A nanobody against UPF0235 protein LEP1GSC192_0262

The target is the bacterial UPF0235 protein LEP1GSC192_0262, and the binder is a nanobody. Residues are numbered sequentially along each chain.

Target sequence: MPGRSAVKIQIRVKPNSKKPSVTKGEDGVWVIAVKEPAIEGKANDAVVRAVAEEFGLAPSKVKILKGEKSKLKLLEVYD

Starting binder sequence: QVQLQESGGGLVQAGGSLRLSCAASGNVRGTRRIGWYRQAPGKEREFVAAIIRLGVTNYADSVKGRFTISRDNAKNTVYLQMNSLKPEDTAVYYCASGAEMYWGQGTQVTVSS

Here is the predicted structure of the unmutated complex.
């Protein structure tokens, strides 16, 4: 994998979803639906895993930079 | 399991262009990230470019501005548009799944001066 470049993505989280999904909205913001509730970081952990899977990377390569307690988040991916 | 088949290689003069294709089939999760790699004689295989299902791209510094990776999710096919080719780009080009678990057989690109 190339260098230490990081990619930043903006996402909107839908917790408590019956059908998990990762899509891209019309404004370029990712919409990530997870089964987990927005409690004790469970939804955040699921979001990190979902983003990592889209990039084919380990979860440790994905960090939440902003919006840890918000449905609108900025993530950094070390690809 | 994922199967990958490259096409579009050939002989081209320096400054020319080629478009490579990577047709993928099999497990959908294994095709979310597809990358292009290349190996010149006597050198190690090196990363060229990658694209994920949602369209985020990444490029090696040596090809930025000259190569463009794209994908057609309906056809499950990834493309590498190579412009302003240099003799240094001569190599066998391979596509691979995101975890580098599956590789195509490769397609030869030869850039003559």
């Amino acid at each position: 994998m190339p260098g230490r470049s990081a990619v930043k993505i903006q996402i909107r989280v839908k917790p408590n979803s019956k059908k998990p999904s990762v899509t891209k909205g019309e404004d370029g913001v990712w919409v990530i639906a997870v089964k987990e509730p927005a409690i004790e970081g469970k939804a955040n952990d699921a979001v990190v895993r979902a983003v990592a899977e889209e990039f084919g990377l380990a979860p440790s390569k994905v960090k939440i930079l902003k919006g840890e307690k918000s449905k609108l988040k900025l993530l950094e991916v070390y690809d | 399991q994922v199967q990958l088949q490259e096409s579009g290689g050939g002989l081209v003069q320096a400054g020319g262009s080629l478009r490579l294709s990577c047709a993928a089939s099999g497990n959908v999760r294994g095709t979310r990230r597809i990358g292009w790699y290349r190996q010149a004689p006597g050198k190690e295989r090196e990363f060229v470019a990658a694209i994920i299902r949602l369209g985020v791209t990444n490029y090696a510094d040596s090809v930025k501005g000259r190569f463009t990776i794209s994908r057609d999710n309906a056809k499950n096919t990834v493309y590498l548009q190579m412009n302003s080719l240099k003799p240094e780009d001569t190599a066998v080009y391979y596509c691979a799944s995101g975890a580098e678990m599956y590789w195509g057989q490769g397609t030869q690109v030869t850039v003559s001066s």

The structures and binding effects described here are computed by a prediction model, not measured, and may not reflect real binding.

1. In what direction, if any, would Asn58Ser, in the binder's CDR2, move binding to the target? No direction, by the prediction; it stays put, and the parent sequence is kept. Asn58 lies at the edge of the interface, just touching the target's Pro2 and Asp79. Ser58 is modelled with a hydrogen bond to Asp79. One more neutral polar contact here seems to add little.

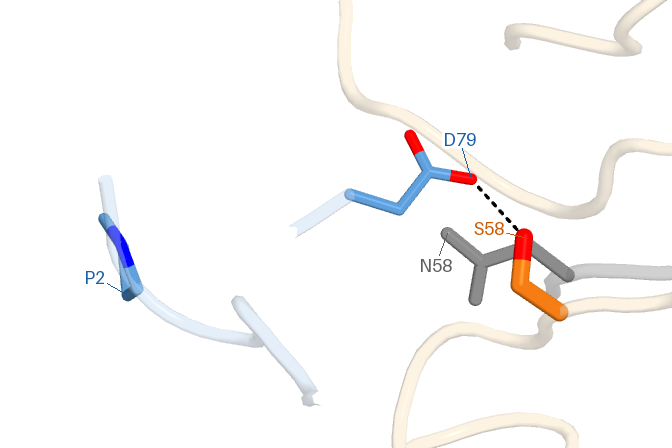
Asn58Ser beside target residues Pro2 and Asp79, with the old side chain in gray, the new one in orange and the target in blue. In every panel, a dashed line is a polar contact in that particular model; the text goes by what most predictions agree on, which may be fewer bonds.

2. Suppose Leu54Trp were introduced into CDR2 of the binder. What would happen to its binding? It would probably weaken, and by a lot, so Leu54 stays. In the parent sequence, the backbone of Leu54 hydrogen-bonds to the target's Lys24 while its side chain rests against Trp30. With Trp54 the model finds no binding pose it trusts. Tryptophan is also hydrophobic, so its much greater bulk may be the problem.

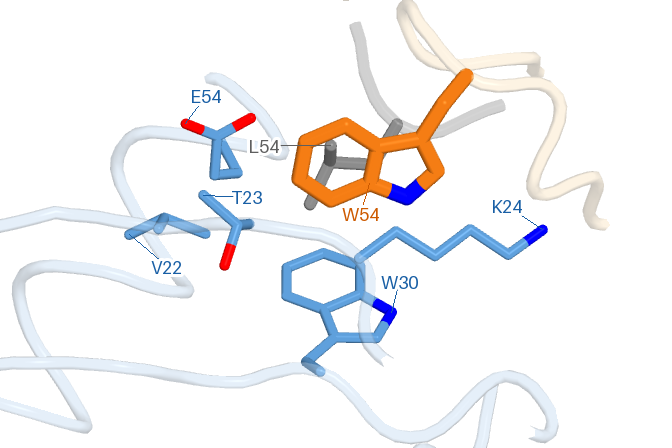
Leu54Trp, shown with target residues Val22, Thr23, Lys24, Trp30 and Glu54.

3. What would you expect if Arg29His, in CDR1, were applied to the binder and then tested against the target? Expect roughly unchanged binding; the parent sequence keeps Arg29. The arginine forms a salt bridge with the target's Glu53, and His29 replaces it with a hydrogen bond to the same residue. Elsewhere, the binder's Asn58 gains a hydrogen bond to the backbone of Asp79. Histidine is still polar enough to hold on to Glu53, which may be why so little is lost.

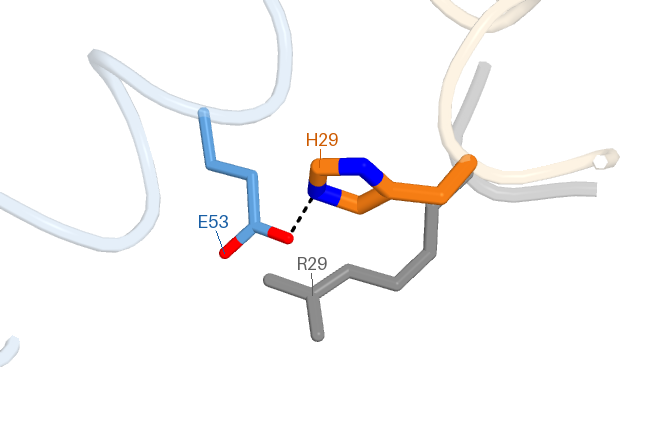
Arg29His beside the target's Glu53.

4. In what direction, if any, would Arg32Lys, also in CDR1, move binding to the target? Upward, according to the model, so Lys32 joins the parent sequence. Arg32 makes salt bridges with the target's Glu53 and Glu54 and lies against both. Lys32 keeps both salt bridges but packs only against Glu54. A positive charge clearly suits this acidic pair, yet both residues carry one, and the contacts don't show why lysine should do better.

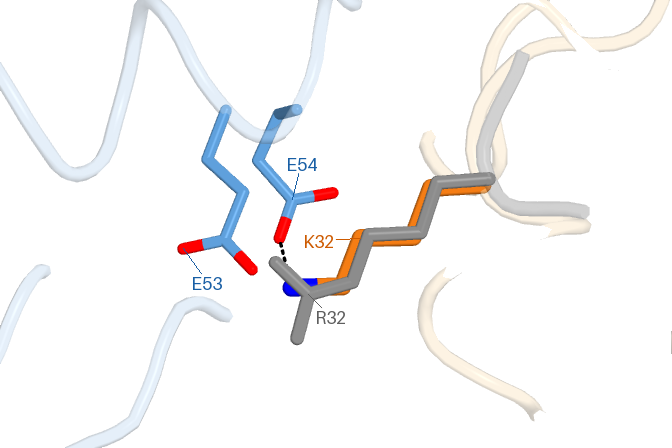
Arg32Lys beside the target's Glu53 and Glu54.

5. Suppose Asn58Thr were introduced into the binder. What would happen to its binding? Probably little change at all, and Asn58 remains. Asn58 only grazes the target's Ser5 and Asp79, whereas Thr58 packs against Val7 and Asp79 and hydrogen-bonds to Asp79. Meanwhile the binder's Arg29 loses its salt bridge with Glu53. The local gain may simply be offset by that loss.

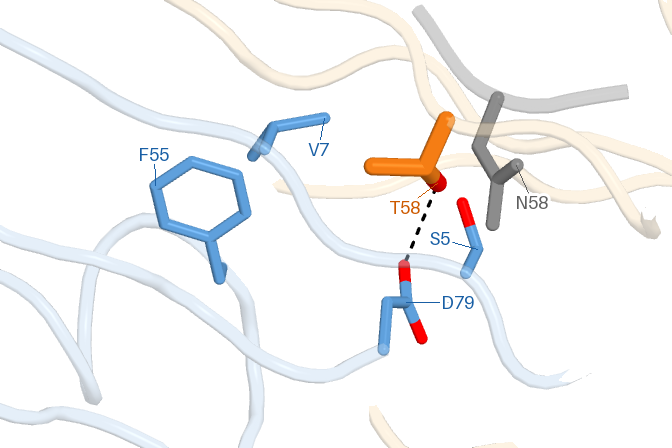
Asn58Thr, shown with target residues Ser5, Val7, Phe55 and Asp79.

6. What would you expect if Arg29Asn and Asn58Tyr were applied together to the binder and then tested against the target? Expect weaker binding, likely; neither change is kept. Asn29 gives up the salt bridge with the target's Glu53 and finds no lasting contact. Tyr58 does the reverse, packing against Val7, Phe55 and Asp79 and hydrogen-bonding to Asp79. Lys32 and Ile52 of the binder both lose their packing against Glu54. The new tyrosine contacts evidently don't make up for the losses, but the pair can't show which change does the harm.

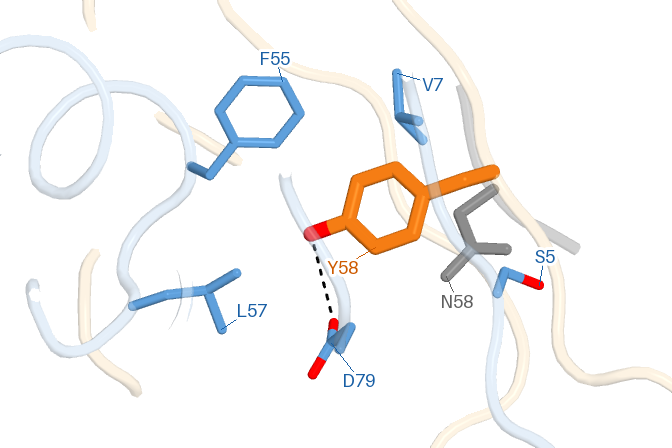
Asn58Tyr, from the paired change, with target residues Ser5, Val7, Phe55, Leu57 and Asp79.

7. In what direction, if any, would Ile52Leu, in CDR2, move binding to the target? Downward, the model predicts, so Ile52 stays. Both side chains pack against the target's Trp30, Glu54 and Phe55. Around them, the binder's Leu54, Val56 and Asn58 pick up packing against Val22, Trp30 and Val7 respectively, while Val56 loses Phe55. Leucine is as hydrophobic as isoleucine but differently branched, so shape may matter here; the contact list alone doesn't account for the drop.

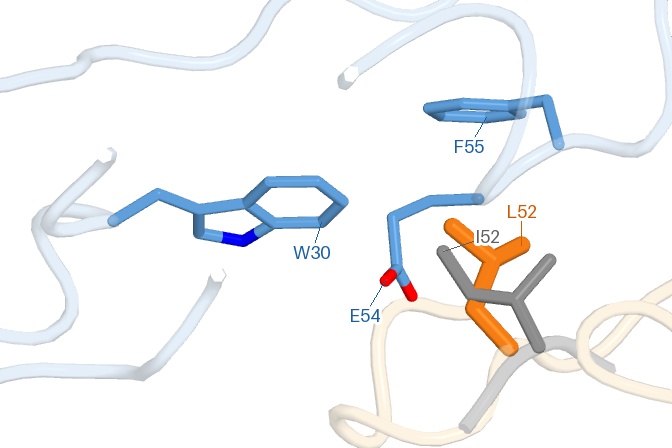
Ile52Leu among the target's Trp30, Glu54 and Phe55.

8. Suppose Leu54Gln were introduced into the binder. What would happen to its binding? It would probably weaken severely, and the parent sequence keeps Leu54. The leucine packs against the target's Lys24 and Trp30, with its backbone hydrogen-bonded to Lys24. Once glutamine takes its place, the model can't settle on a way for the two proteins to fit. A polar side chain is likely a poor match for the hydrophobic surface of Trp30.

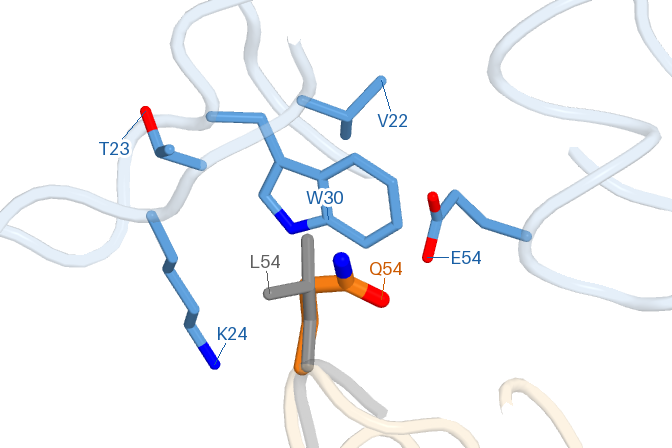
Leu54Gln laid onto the earlier design's pose, with target residues Val22, Thr23, Lys24, Trp30 and Glu54.

9. What would you expect if Ile52Val and Arg53Ile, neighbors in CDR2, were applied to the binder and then tested against the target? Expect much weaker binding, likely; both are dropped. Ile52 packs against the target's Trp30, Glu54 and Phe55. The side chain of Arg53 hydrogen-bonds to the backbone of Val22 and forms a salt bridge with Glu54. With both replaced, no reliable pose remains. Isoleucine at 53 can't form that salt bridge, a likely part of the loss, though the pair doesn't separate the two effects.

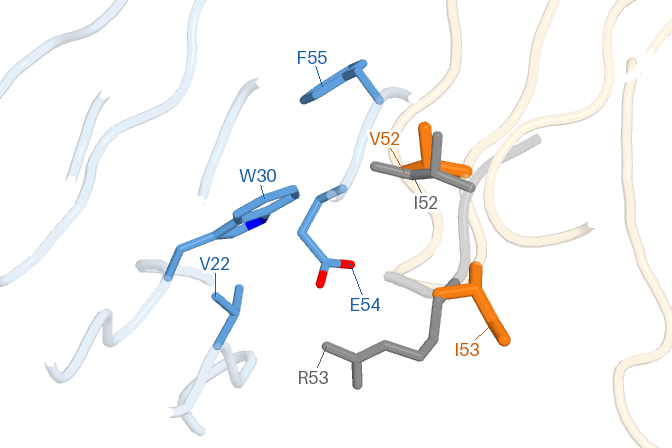
Ile52Val and Arg53Ile, with target residues Val22, Trp30, Glu54 and Phe55.

10. In what direction, if any, would Lys32Arg together with Ile34Met, both in CDR1, move binding to the target? No direction; the prediction stays put, and so does the parent sequence. Arg32 keeps the salt bridges with the target's Glu53 and Glu54 and packs against both. Position 34 has no steady contact with the target, before or after. The preserved positive charge probably explains why binding holds, but any separate effect of Met34 stays hidden.

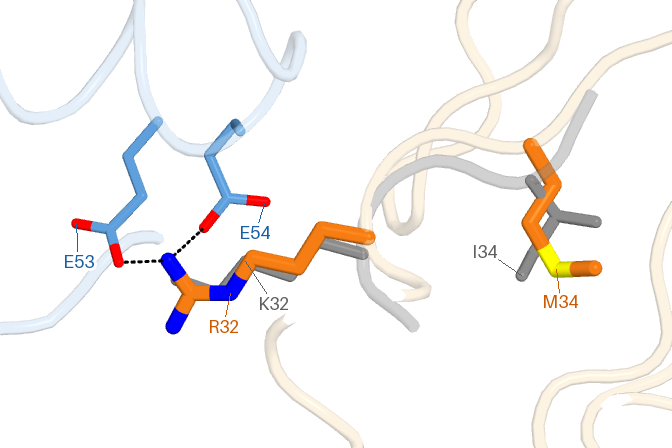
Lys32Arg and Ile34Met, with the target's Glu53 and Glu54.

11. What would happen to binding if Lys32Glu were introduced into the binder? It would probably weaken sharply, so Lys32 stays. The lysine's salt bridges with the target's Glu53 and Glu54 vanish, and Glu32 does no more than graze them. The binder's Ile52 also loses its packing against Glu54. Placing a negative charge beside two others most likely causes repulsion.

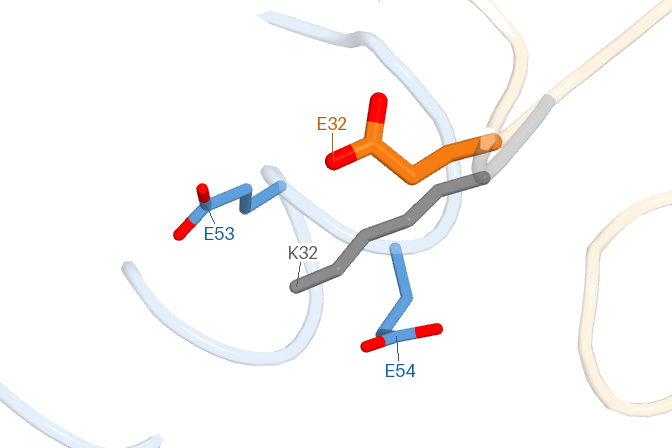
Lys32Glu facing the target's Glu53 and Glu54.

12. What would you expect if Thr31Leu, in CDR1, and Asn58Lys, in CDR2, were applied to the binder and then tested against the target? Expect stronger binding, probably; both changes join the parent sequence. Residue 31 has no steady target contact either way. Asn58 barely reaches the target, while the side chain of Lys58 hydrogen-bonds to the backbone of Asp79 and packs against that residue. In exchange, the binder's Arg29 and Lys32 lose their salt bridges with Glu53. A positive charge near acidic Asp79 is a plausible source of the gain, but Leu31's share is unknown.

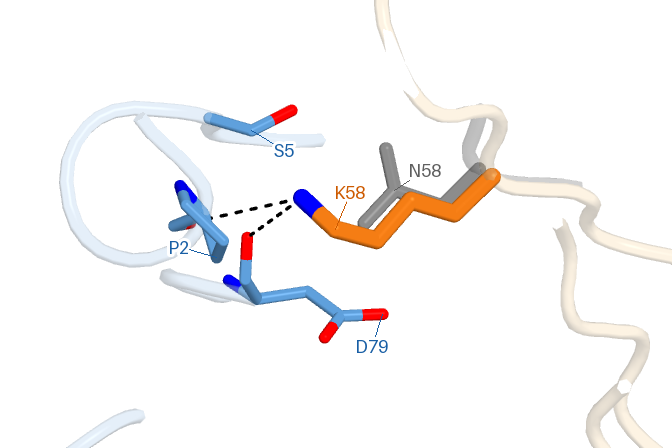
Asn58Lys, from the paired change, with target residues Pro2, Ser5 and Asp79.

13. In what direction, if any, would Val28Ser, in CDR1, move binding to the target? Upward, by the prediction, and Ser28 is carried forward. Neither side chain touches the target steadily. Nearby, though, the binder's Arg29 now packs against Glu53, and Lys32 regains its salt bridge with that residue. Any benefit is therefore probably indirect, and the contacts don't reveal how serine brings it about.

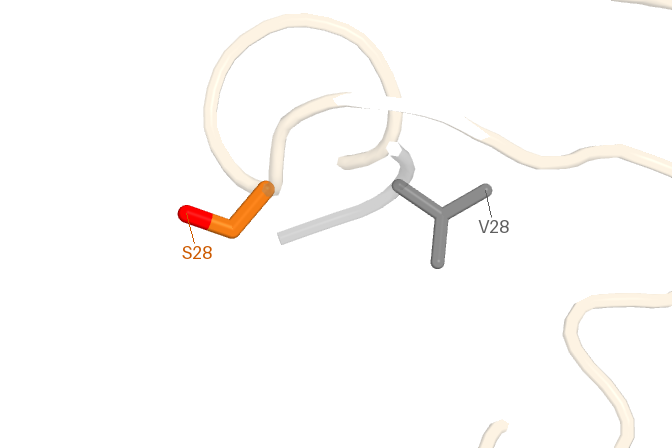
Val28Ser, with the old binder laid onto the new pose and no target residue close enough to be drawn.

14. Suppose Arg33Met, in CDR1, were introduced into the binder. What would happen to its binding? It would probably weaken greatly, so Arg33 stays. The arginine's side chain hydrogen-bonds to the backbone of the target's Phe55, packs against Phe55 and Gly56, and forms a salt bridge with Asp79. Met33 merely packs against Pro2 and Phe55. New contacts from the binder's Phe47 to Pro2 and Lys58 to Ser5 don't compensate. Methionine has no charge to offer Asp79, which likely costs much.

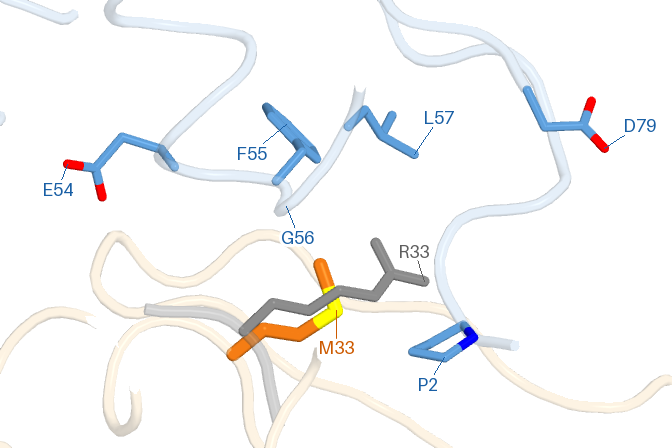
Arg33Met, with target residues Pro2, Glu54, Phe55, Gly56, Leu57 and Asp79.

15. What would you expect if Ala99Pro, in CDR3, were applied to the binder and then tested against the target? Expect roughly unchanged binding; Ala99 remains in the parent sequence. Both residues make only a glancing contact with the target's Gly56. With so little at stake at this spot, a neutral result is unsurprising.

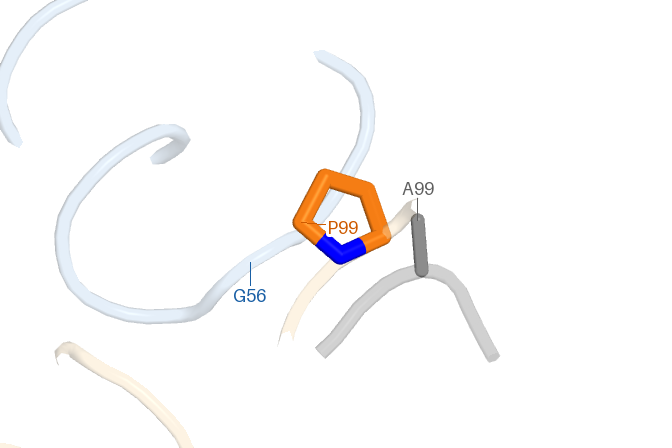
Ala99Pro beside the target's Gly56.

16. In what direction, if any, would Arg33Asn move binding to the target? Steeply downward, the model suggests, and Arg33 is retained. Asn33 keeps the hydrogen bond to the backbone of the target's Phe55 but loses the packing and the salt bridge with Asp79. Contacts from the binder's Arg29, Lys32 and Ile52 to the two glutamates thin out as well. That one hydrogen bond is apparently not enough without arginine's charge and length.

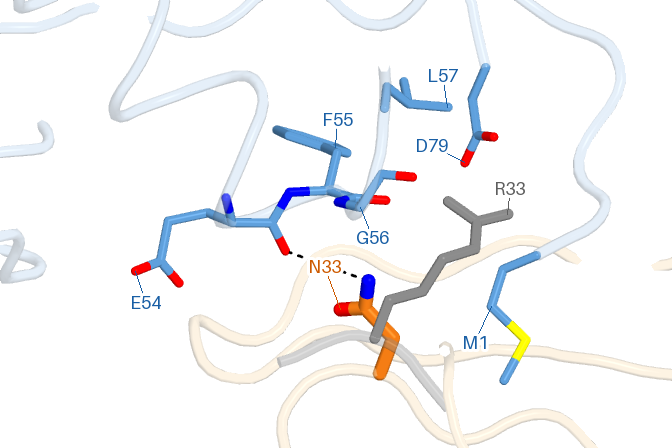
Arg33Asn, with target residues Met1, Glu54, Phe55, Gly56, Leu57 and Asp79.

17. Suppose Arg53Asn were introduced into the binder. What would happen to its binding? It would probably weaken drastically; the parent sequence keeps Arg53. This arginine joins the backbone of the target's Val22 to the side chain of Glu54, by a hydrogen bond and a salt bridge. With asparagine, the predicted complex loses any dependable arrangement. Asparagine is polar but shorter and uncharged, so it can't replace the salt bridge.

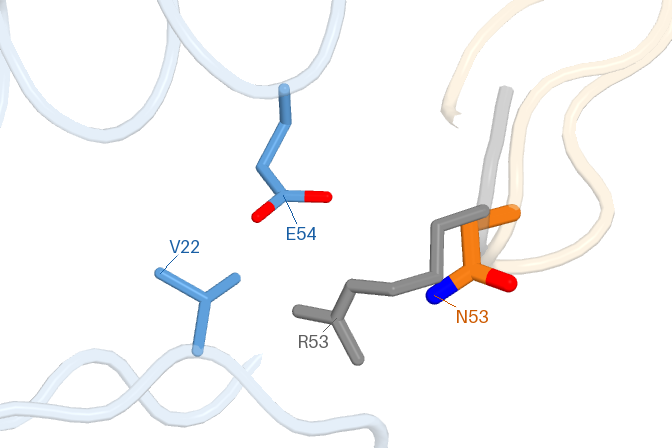
Arg53Asn, with the target's Val22 and Glu54.

18. What would you expect if Lys32Glu were applied to the current parent sequence, which now carries Ser28, Leu31 and Lys58, and then tested against the target? Expect far weaker binding, likely; Lys32 stays. Glu32 still lies against the target's Glu54, but both salt bridges are gone, and the binder's Arg29 no longer packs against Glu53. Repulsion between like charges again seems the simplest reason.

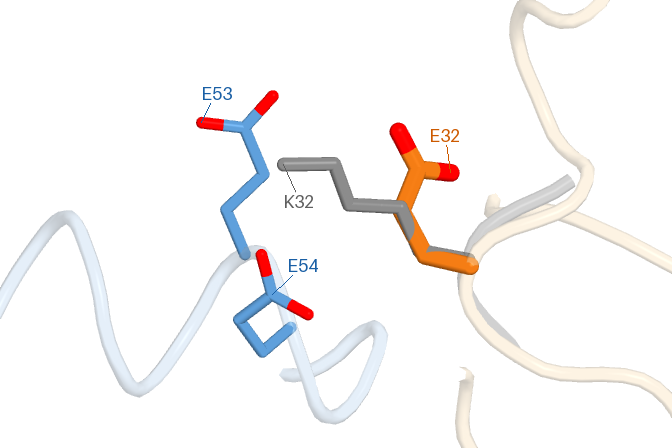
Lys32Glu in the later parent sequence, with the target's Glu53 and Glu54.

19. In what direction, if any, would Arg53Lys move binding to the target? Downward, by the prediction, so Arg53 is kept. Lysine preserves the positive charge, yet Lys53 holds no steady contact, losing both the hydrogen bond to the backbone of the target's Val22 and the salt bridge with Glu54. Charge alone seems insufficient here; arginine's larger, longer side chain probably matters too.

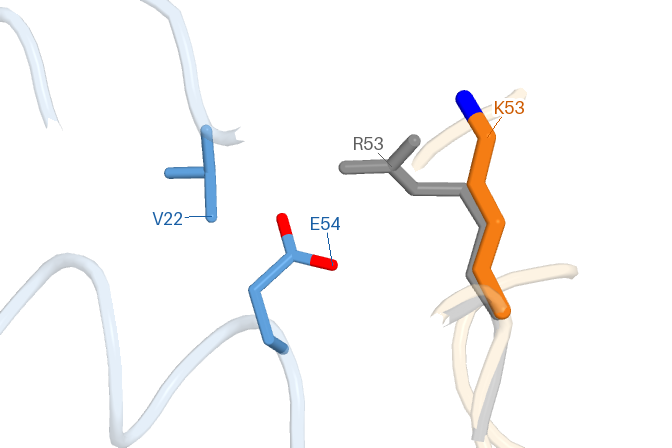
Arg53Lys, with the target's Val22 and Glu54.

The best design overall carries Val28Ser, Thr31Leu, Arg32Lys and Asn58Lys, and is predicted to bind far better than the starting sequence.

Final binder sequence: QVQLQESGGGLVQAGGSLRLSCAASGNSRGLKRIGWYRQAPGKEREFVAAIIRLGVTKYADSVKGRFTISRDNAKNTVYLQMNSLKPEDTAVYYCASGAEMYWGQGTQVTVSS

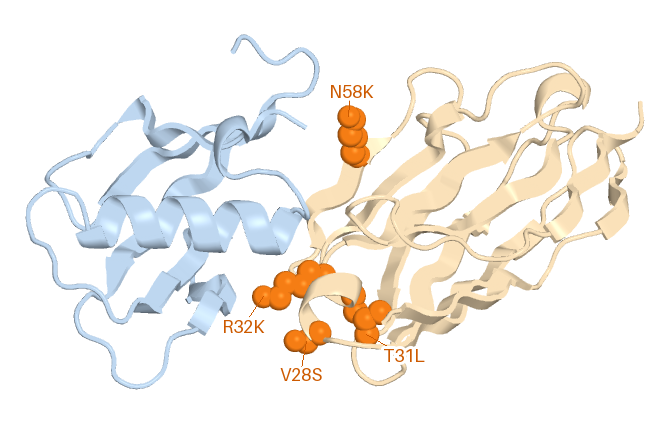
The whole final complex, with the target in pale blue, the binder in pale orange and the side chains that differ from the start as orange spheres.

What does this target want from a binder? The predictions favor positive charge facing its acidic residues. Position 32 needs lysine or arginine for Glu53 and Glu54; glutamate there is strongly disfavored. Position 33 favors arginine, which reaches both Phe55 and Asp79, over methionine or asparagine. Position 53 also favors arginine, and even lysine falls short. Lysine at 58 looks helpful near Asp79, though it was tried only together with Leu31.

Between these charges, the predictions favor a hydrophobic patch: isoleucine at 52, and leucine at 54 against Trp30, where both bulky tryptophan and polar glutamine fare badly. Position 29 tolerates histidine, and position 99 tolerates proline. Ser28 helps without touching the target, a reminder that contacts don't explain everything.